The target is an ABM domain-containing protein from Bacilli. Its site combines helical surfaces with a strand near the C-terminus and the adjoining loops, and the binder is an antibody Fv.

Target sequence: MIIVNAKFFIKDEKREEFLKDAAELIAASKQEAGCLAYDLYEAVLSENAFVMIENWASLEAIEKHNTNPLLLAFAQNISNYSLKKPELHIVEKGEK

Starting binder: VH: QVQLVQSGAEVKKPGSSVKVSCKASGYTSILYRISWVRQAPGQGLEYLGIITPETGNTNYNEKFKGRVTITADKSTSTAYMELSSLRSEDTAVYYCARSILRGTNPGGALDVWGQGTMVTVSS VL: DVVMTQSPLSLPVTLGQPASISCRSSQSLDQDWYFPSLYWFQQRPGQSPRRLIYEDSKRDSGVPDRFSGSGSGTDFTLKISRVEAEDVGVYYCMQSSLYSLTFGQGTKLEIK

Structure prediction before any mutation:
Amino acid sequence: MIIVNAKFFIKDEKREEFLKDAAELIAASKQEAGCLAYDLYEAVLSENAFVMIENWASLEAIEKHNTNPLLLAFAQNISNYSLKKPELHIVEKGEK
Amino acid sequence: QVQLVQSGAEVKKPGSSVKVSCKASGYTSILYRISWVRQAPGQGLEYLGIITPETGNTNYNEKFKGRVTITADKSTSTAYMELSSLRSEDTAVYYCARSILRGTNPGGALDVWGQGTMVTVSS
Amino acid sequence: DVVMTQSPLSLPVTLGQPASISCRSSQSLDQDWYFPSLYWFQQRPGQSPRRLIYEDSKRDSGVPDRFSGSGSGTDFTLKISRVEAEDVGVYYCMQSSLYSLTFGQGTKLEIK
Repeated sequence: MIIVNAKFFIKDEKREEFLKDAAELIAASKQEAGCLAYDLYEAVLSENAFVMIENWASLEAIEKHNTNPLLLAFAQNISNYSLKKPELHIVEKGEK
Repeated sequence: QVQLVQSGAEVKKPGSSVKVSCKASGYTSILYRISWVRQAPGQGLEYLGIITPETGNTNYNEKFKGRVTITADKSTSTAYMELSSLRSEDTAVYYCARSILRGTNPGGALDVWGQGTMVTVSS
Repeated sequence: DVVMTQSPLSLPVTLGQPASISCRSSQSLDQDWYFPSLYWFQQRPGQSPRRLIYEDSKRDSGVPDRFSGSGSGTDFTLKISRVEAEDVGVYYCMQSSLYSLTFGQGTKLEIK
């Protein structure tokens, strides 16, 4: 299992647009083969700081997700929502 | 320690092919890629392409697309770069280098380099 | 393709003095295609390249703190606060994203 955390730092005036687009991405990503979790969380003490917590069965599943046109469209818009670059953290949990 | 050990120097004739190997040893996660970079004598660094050994997925510098083939054997933790239709201007030191996906280690491109493989193309 | 342009290409420096190397990209690295980032490498004479700086400004483990990276967008800088004899070599900037990886031309640092 592979864990992916994508942190986003969102402009206040872009919050609603970001959440709408993120909801569409979440719905589509949950339908992908090998997607075990794909959910967005907000920091309670830091408004507009978000993390997408993703769990994937394999690296193959992640690489296929990274070519998904919906993800690419979301990624192209991310700078428009963001105060700064997103942070991406990926780890392999335990055994392969 | 993670190490990348490359195959030995090669002398080739124009029009032939060369295949350089790069064996990873030490701690190895599936969350890595192997890049190939060359350096002609007295010149700068030039990227050739990348492979994800776990999946076999590749990406190539457009300049070399059609002449370069990058493969991997994950059972031996070895990546290969093959360059075909060799010319004298392909004379260079060829490096492999690791890129890891970041979460628990310094992430990003080319954090560990092989020792280099000299390829000489001469008539 | 993203073109990386370094300045200067040759940098003679007196021991103990600061040094600064500029790197400019033809496109902004703030585009979020797959988190394009700026890297700095050192190549000592006769050696493989060694990564110094990753993700624009982060220093690799074991790299002396006299090395620092800064910049954003299209303009990036590597600084050496006090040049030592072991710093002789060629320095490369590099951009890396999912679809491309490009080096600058290199800057040869020499002790004068």

Numbering is sequential along each chain and follows no antibody scheme. At the start, the heavy chain meets target L59, E63 and I90 to E92, while the light chain lies around target L72, Q76 and K85. All structures and binding effects here come from computation, not measurement.

Problem: Should light-chain L29W/Q31D be avoided?

Solution: No, it is predicted to boost binding. Light-chain L29 made a backbone hydrogen bond to target K85, whereas W29 rests against S79, K85 and P86. Light-chain D31 only grazes the target, and Y34 gains contact with target I90. The added packing may help, though neither edit is tested alone. This design becomes the parent sequence.

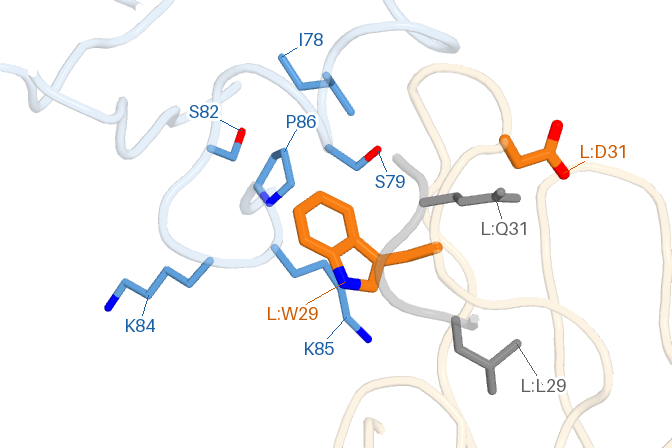
Light-chain L29W/Q31D near target S79, K85 and P86, with old side chains gray, new ones orange and target residues blue. Here and below, any dashes link polar atoms that lie close in one sampled model; only those that persist from model to model count as bonds in the text.

Problem: True or false: relative to the parent sequence, light-chain W29L/F35W would favor binding.

Solution: False; predicted binding is about the same. Light-chain L29 gives up the tryptophan's packing and just brushes target K85. Light-chain W35 keeps the phenylalanine's contacts with target K85 and P86, but not I78. These losses do not explain the even result. The parent sequence stays.

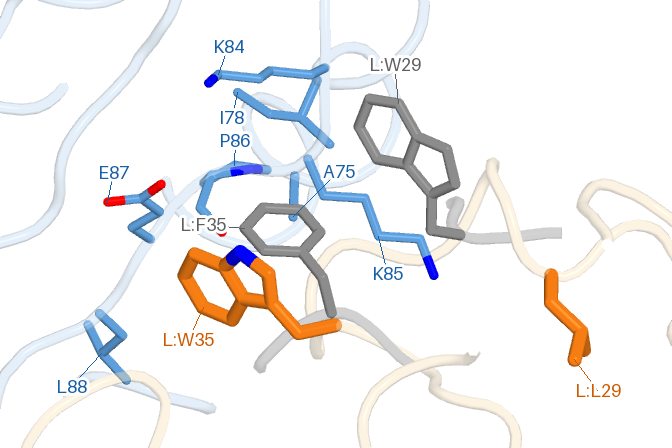
Light-chain W29L/F35W beside target I78, K85 and P86.

Problem: Tell me whether heavy-chain S29V with light-chain S37D affects binding.

Solution: It seems to: predicted binding weakens greatly, and no reliable pose emerges. Heavy-chain S29 hydrogen-bonded to target E92, which a valine side chain cannot do, and light-chain S37 lightly touched target K85. Either edit could be responsible, and neither is kept.

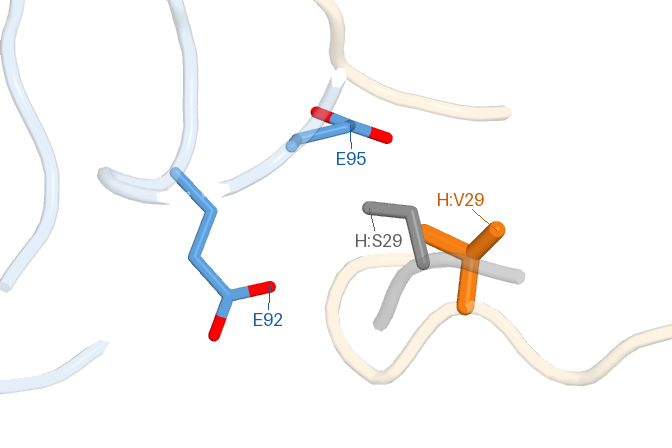
Heavy-chain S29V near target E92 and E95.

Problem: Is heavy-chain N105Y with light-chain D31L something I'd regret ordering?

Solution: Not really; modelled binding is essentially unchanged. Heavy-chain Y105 retains the backbone hydrogen bond to target L88 and adds packing there, while light-chain L31 settles against target Q76. Light-chain Y34 loses target I90, perhaps offsetting the gains. The parent sequence stays.

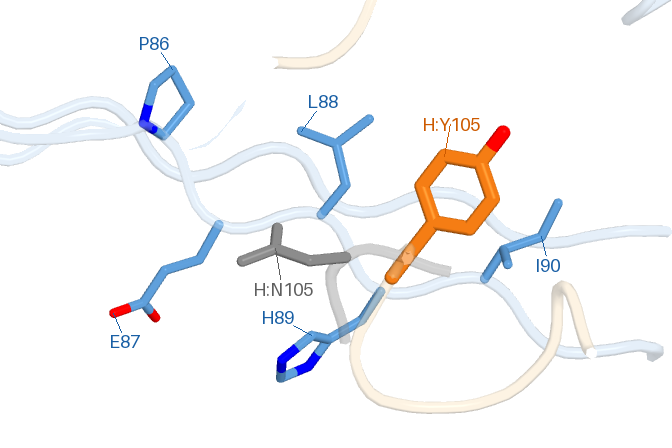
Heavy-chain N105Y along target P86 to I90.

Problem: Is the variant with heavy-chain N105R and light-chain W33K/F35A/Y99K a stronger binder?

Solution: No, it is predicted to be far weaker, and its placement is uncertain. In the parent sequence, light-chain W33 touches target N66, L71 and L88, and F35 covers target I78, K85 and P86. Removing three aromatic rings while adding three positive charges plausibly suits this partly nonpolar surface poorly. The edits are dropped.

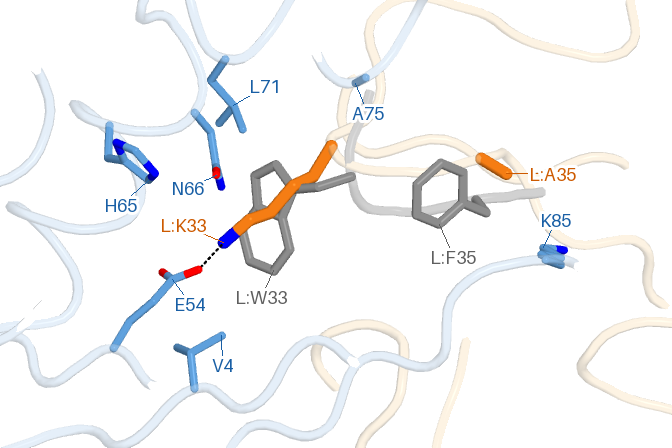
Light-chain W33K/F35A near target N66, L71, A75 and K85.

Problem: Should heavy-chain L101V with light-chain S37R be avoided?

Solution: Yes, computed binding drops sharply, leaving no dependable pose. Heavy-chain L101 lay against target L59, which the shorter valine may not reach. Arginine at light-chain 37 could also repel the nearby target K85. The parent sequence stays.

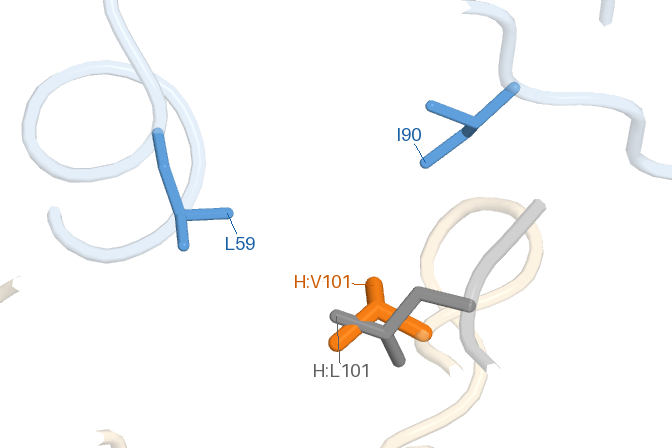
Heavy-chain L101V near target L59 and I90.

Problem: True or false: heavy-chain L31Y/T52M/T55K with light-chain D31N would favor binding.

Solution: False; it is expected to disfavor binding strongly, and the complex cannot be modelled with confidence. Heavy-chain T52 and T55 both hydrogen-bonded to target E63, and L31 nestled against target L59, V91 and E92. Losing both hydroxyls and enlarging all three side chains probably disrupts a close fit. The edits are discarded.

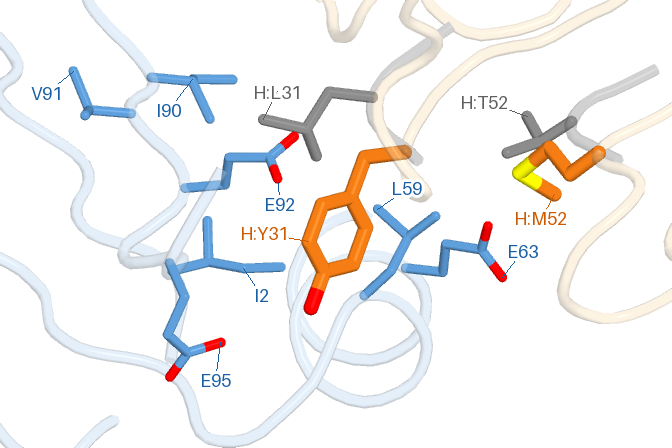
Heavy-chain L31Y/T52M near target L59, E63, V91 and E92.

Problem: Tell me whether light-chain D31H/D32Y affects binding.

Solution: It doesn't appear to in the predictions. The two aspartates only skimmed the target around A75 and Q76. Now H31 grazes target L72 and Y32 finds no lasting partner, suggesting that both positions are peripheral. The parent sequence stays.

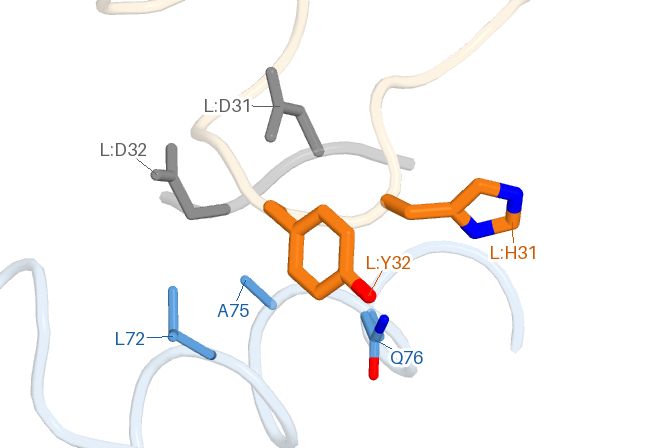
Light-chain D31H/D32Y beside target L72, A75 and Q76.

Problem: Would I regret ordering heavy-chain N105P with light-chain W29L/D31Q/Y34G?

Solution: Probably; predicted binding gets worse and the pose shifts. Heavy-chain P105 loses the backbone hydrogen bond to target L88, possibly because proline lacks an amide hydrogen. Light-chain G34 loses the tyrosine's packing against target L88 and I90. A looser hold on this strand is a likely cause, and the edits are dropped.

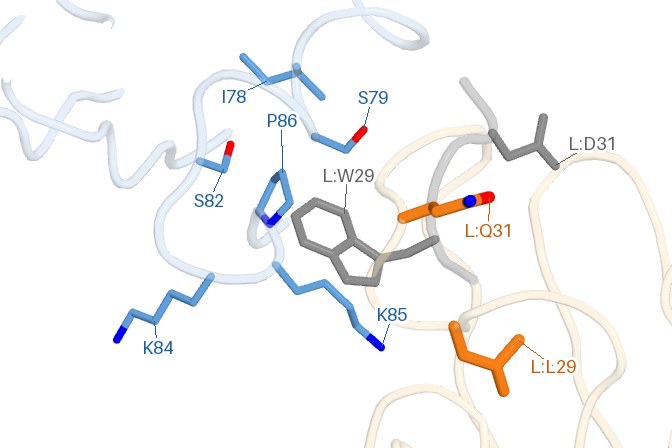
Light-chain W29L/D31Q near target S79, K85 and P86.

Problem: Is the variant with heavy-chain N57H and light-chain W29L/P36S/S100T a stronger binder?

Solution: Yes, it is predicted to be stronger. Heavy-chain H57 still touches target E63, light-chain S36 keeps the backbone hydrogen bond to target K85, and light-chain L29 and T100 make no stable contact, so the edited residues explain little. Their neighbors move, however: light-chain W33 now lies across target S79, S82 and K84 to P86, and light-chain S37 hydrogen-bonds to K85. Replacing proline may let the loop resettle. This design becomes the parent sequence.

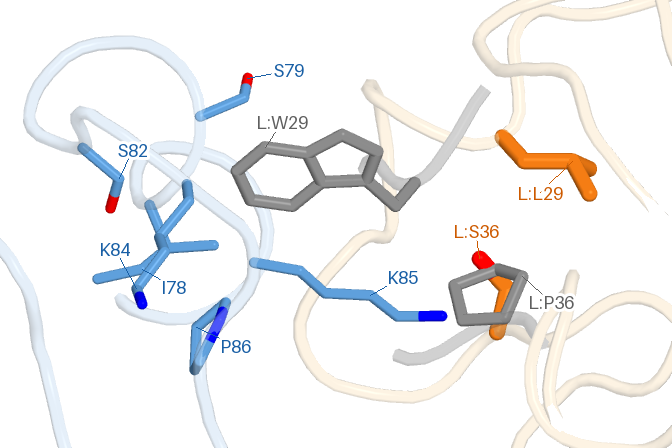
Light-chain W29L/P36S near target S79, S82, K85 and P86.

Problem: Should light-chain W33Q/S37W be avoided?

Solution: Yes, modelled binding falls steeply. Light-chain Q33 sits by target A75 and Q76, away from the loop the tryptophan covered. Light-chain W37 leans on target K85 but lacks the serine's hydrogen bond. Both losses may matter, and the parent sequence stays.

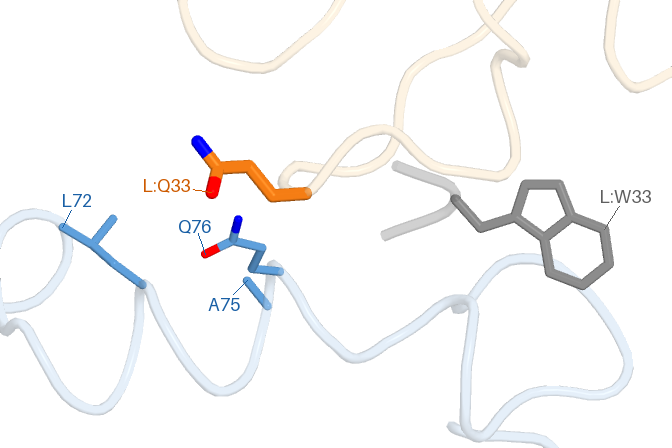
Light-chain W33Q beside target L72, A75 and Q76.

Problem: True or false: heavy-chain T52K/L101V/P106F with light-chain F35N would favor binding.

Solution: False; predicted binding is far worse, with no trustworthy pose. Heavy-chain T52 hydrogen-bonded to target E63, heavy-chain P106 touched target L88, and light-chain F35 rested on target A75. Lysine may be too long to replace the threonine despite its complementary charge, but no single edit can be blamed. None is kept.

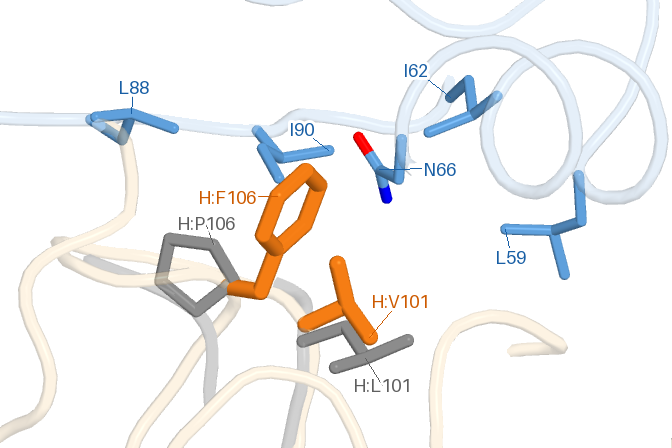
Heavy-chain L101V/P106F near target L59, L88 and I90.

Problem: Tell me whether heavy-chain L31F/L101K/G103I with light-chain D31H affects binding.

Solution: It seems to: computed binding weakens severely, and the pose is unresolved. Heavy-chain L31 fitted among target I2, L59 and I90 to E92, with L101 at the edge of that patch and G103 bonded to the I90 backbone. Extra bulk and a charge could crowd this largely nonpolar area. The parent sequence stays.

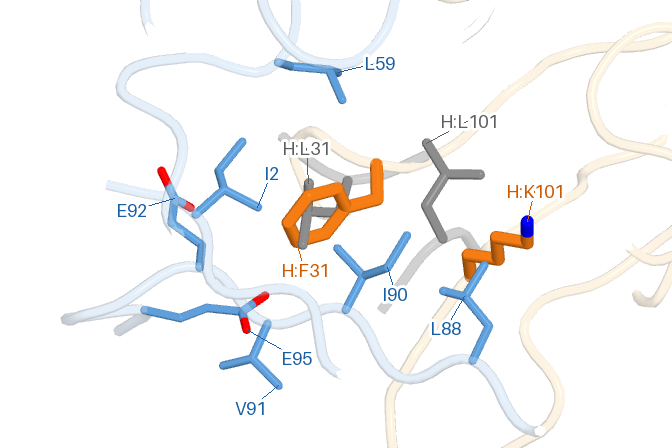
Heavy-chain L31F/L101K near target I2, L59 and I90 to E92.

Problem: Is heavy-chain I100E/P106I something I'd regret ordering?

Solution: No, it is predicted to improve binding. Heavy-chain P106 touched target L88, while I106 reaches both L88 and I90, a good match of aliphatic side chains. Heavy-chain position 100 has no lasting target contact before or after, though an indirect effect remains possible. Both edits enter the parent sequence.

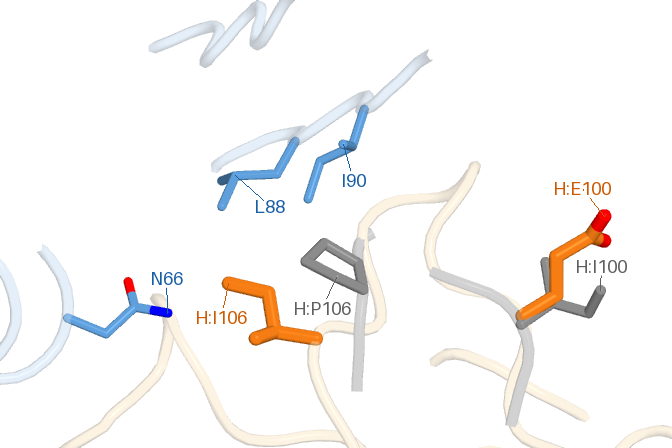
Heavy-chain I100E/P106I near target N66, L88 and I90.

Problem: Is the variant with heavy-chain T28N and light-chain W33E a stronger binder?

Solution: No, it is expected to be weaker. Light-chain E33 gains a hydrogen bond to the target K85 backbone but loses the tryptophan's contacts with S82 and K84. Heavy-chain position 28 stays off the target, although heavy-chain L31 loses target I2. The new bond apparently cannot make up for the lost packing. The parent sequence stays.

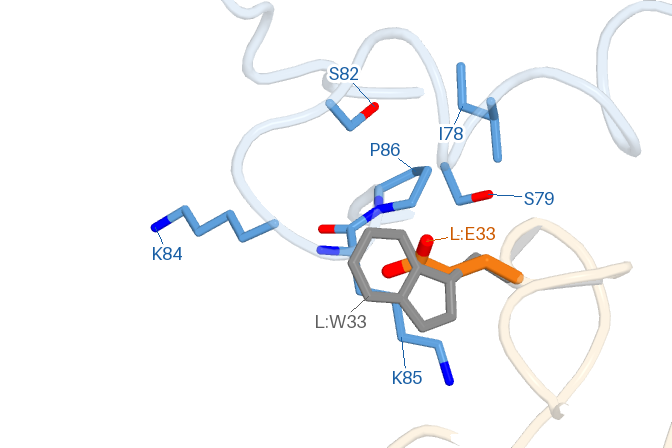
Light-chain W33E beside target S79, S82 and K84 to P86.

Problem: Should heavy-chain T104N with light-chain S37G be avoided?

Solution: Yes, predicted binding drops a great deal. Heavy-chain N104 trades a backbone hydrogen bond with target L88 for a bond to H89, and light-chain G37 loses the serine's bond to target K85. The pose shifts, taking light-chain W33 toward target F8, F74 and A75. The two lost bonds may have held the binder in register. Neither edit is kept.

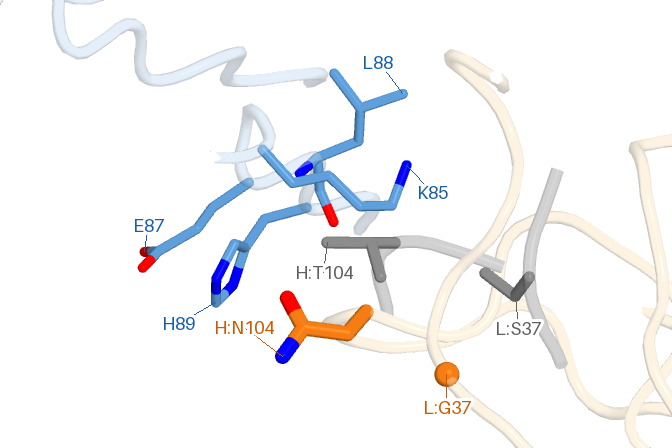
Heavy-chain T104N and light-chain S37G near target K85, L88 and H89.

The best design carries heavy-chain N57H/I100E/P106I and light-chain Q31D/P36S/S100T, and is predicted to bind far better than the start.

Final binder: VH: QVQLVQSGAEVKKPGSSVKVSCKASGYTSILYRISWVRQAPGQGLEYLGIITPETGHTNYNEKFKGRVTITADKSTSTAYMELSSLRSEDTAVYYCARSELRGTNIGGALDVWGQGTMVTVSS VL: DVVMTQSPLSLPVTLGQPASISCRSSQSLDDDWYFSSLYWFQQRPGQSPRRLIYEDSKRDSGVPDRFSGSGSGTDFTLKISRVEAEDVGVYYCMQSSLYTLTFGQGTKLEIK

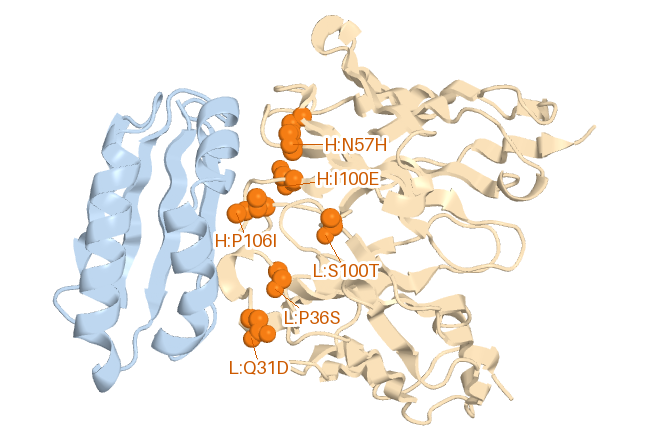
The final complex, with the target pale blue, the binder pale orange and side chains that differ from the start as orange spheres.

The predictions favor a binder that holds three parts of this target. Along the target strand from L88 to E92, they favor aliphatic side chains at heavy-chain 31 and 106, a backbone hydrogen bond from heavy-chain T104, and the ring of light-chain Y34 against L88. At target E63, they favor the small hydroxyl-bearing heavy-chain T52 and T55. Around target K85, they favor a broad aromatic at light-chain 33 and hydrogen bonds from light-chain S37 and the S36 backbone, alongside a salt bridge from light-chain D56.

The predictions disfavor designs that put aromatics at heavy-chain 31, long side chains at heavy-chain 52 or polar ones at light-chain 33, and those that replace heavy-chain L101 or light-chain S37. Light-chain 31 appears more tolerant. Because every design combines edits, these preferences for single positions remain inferences.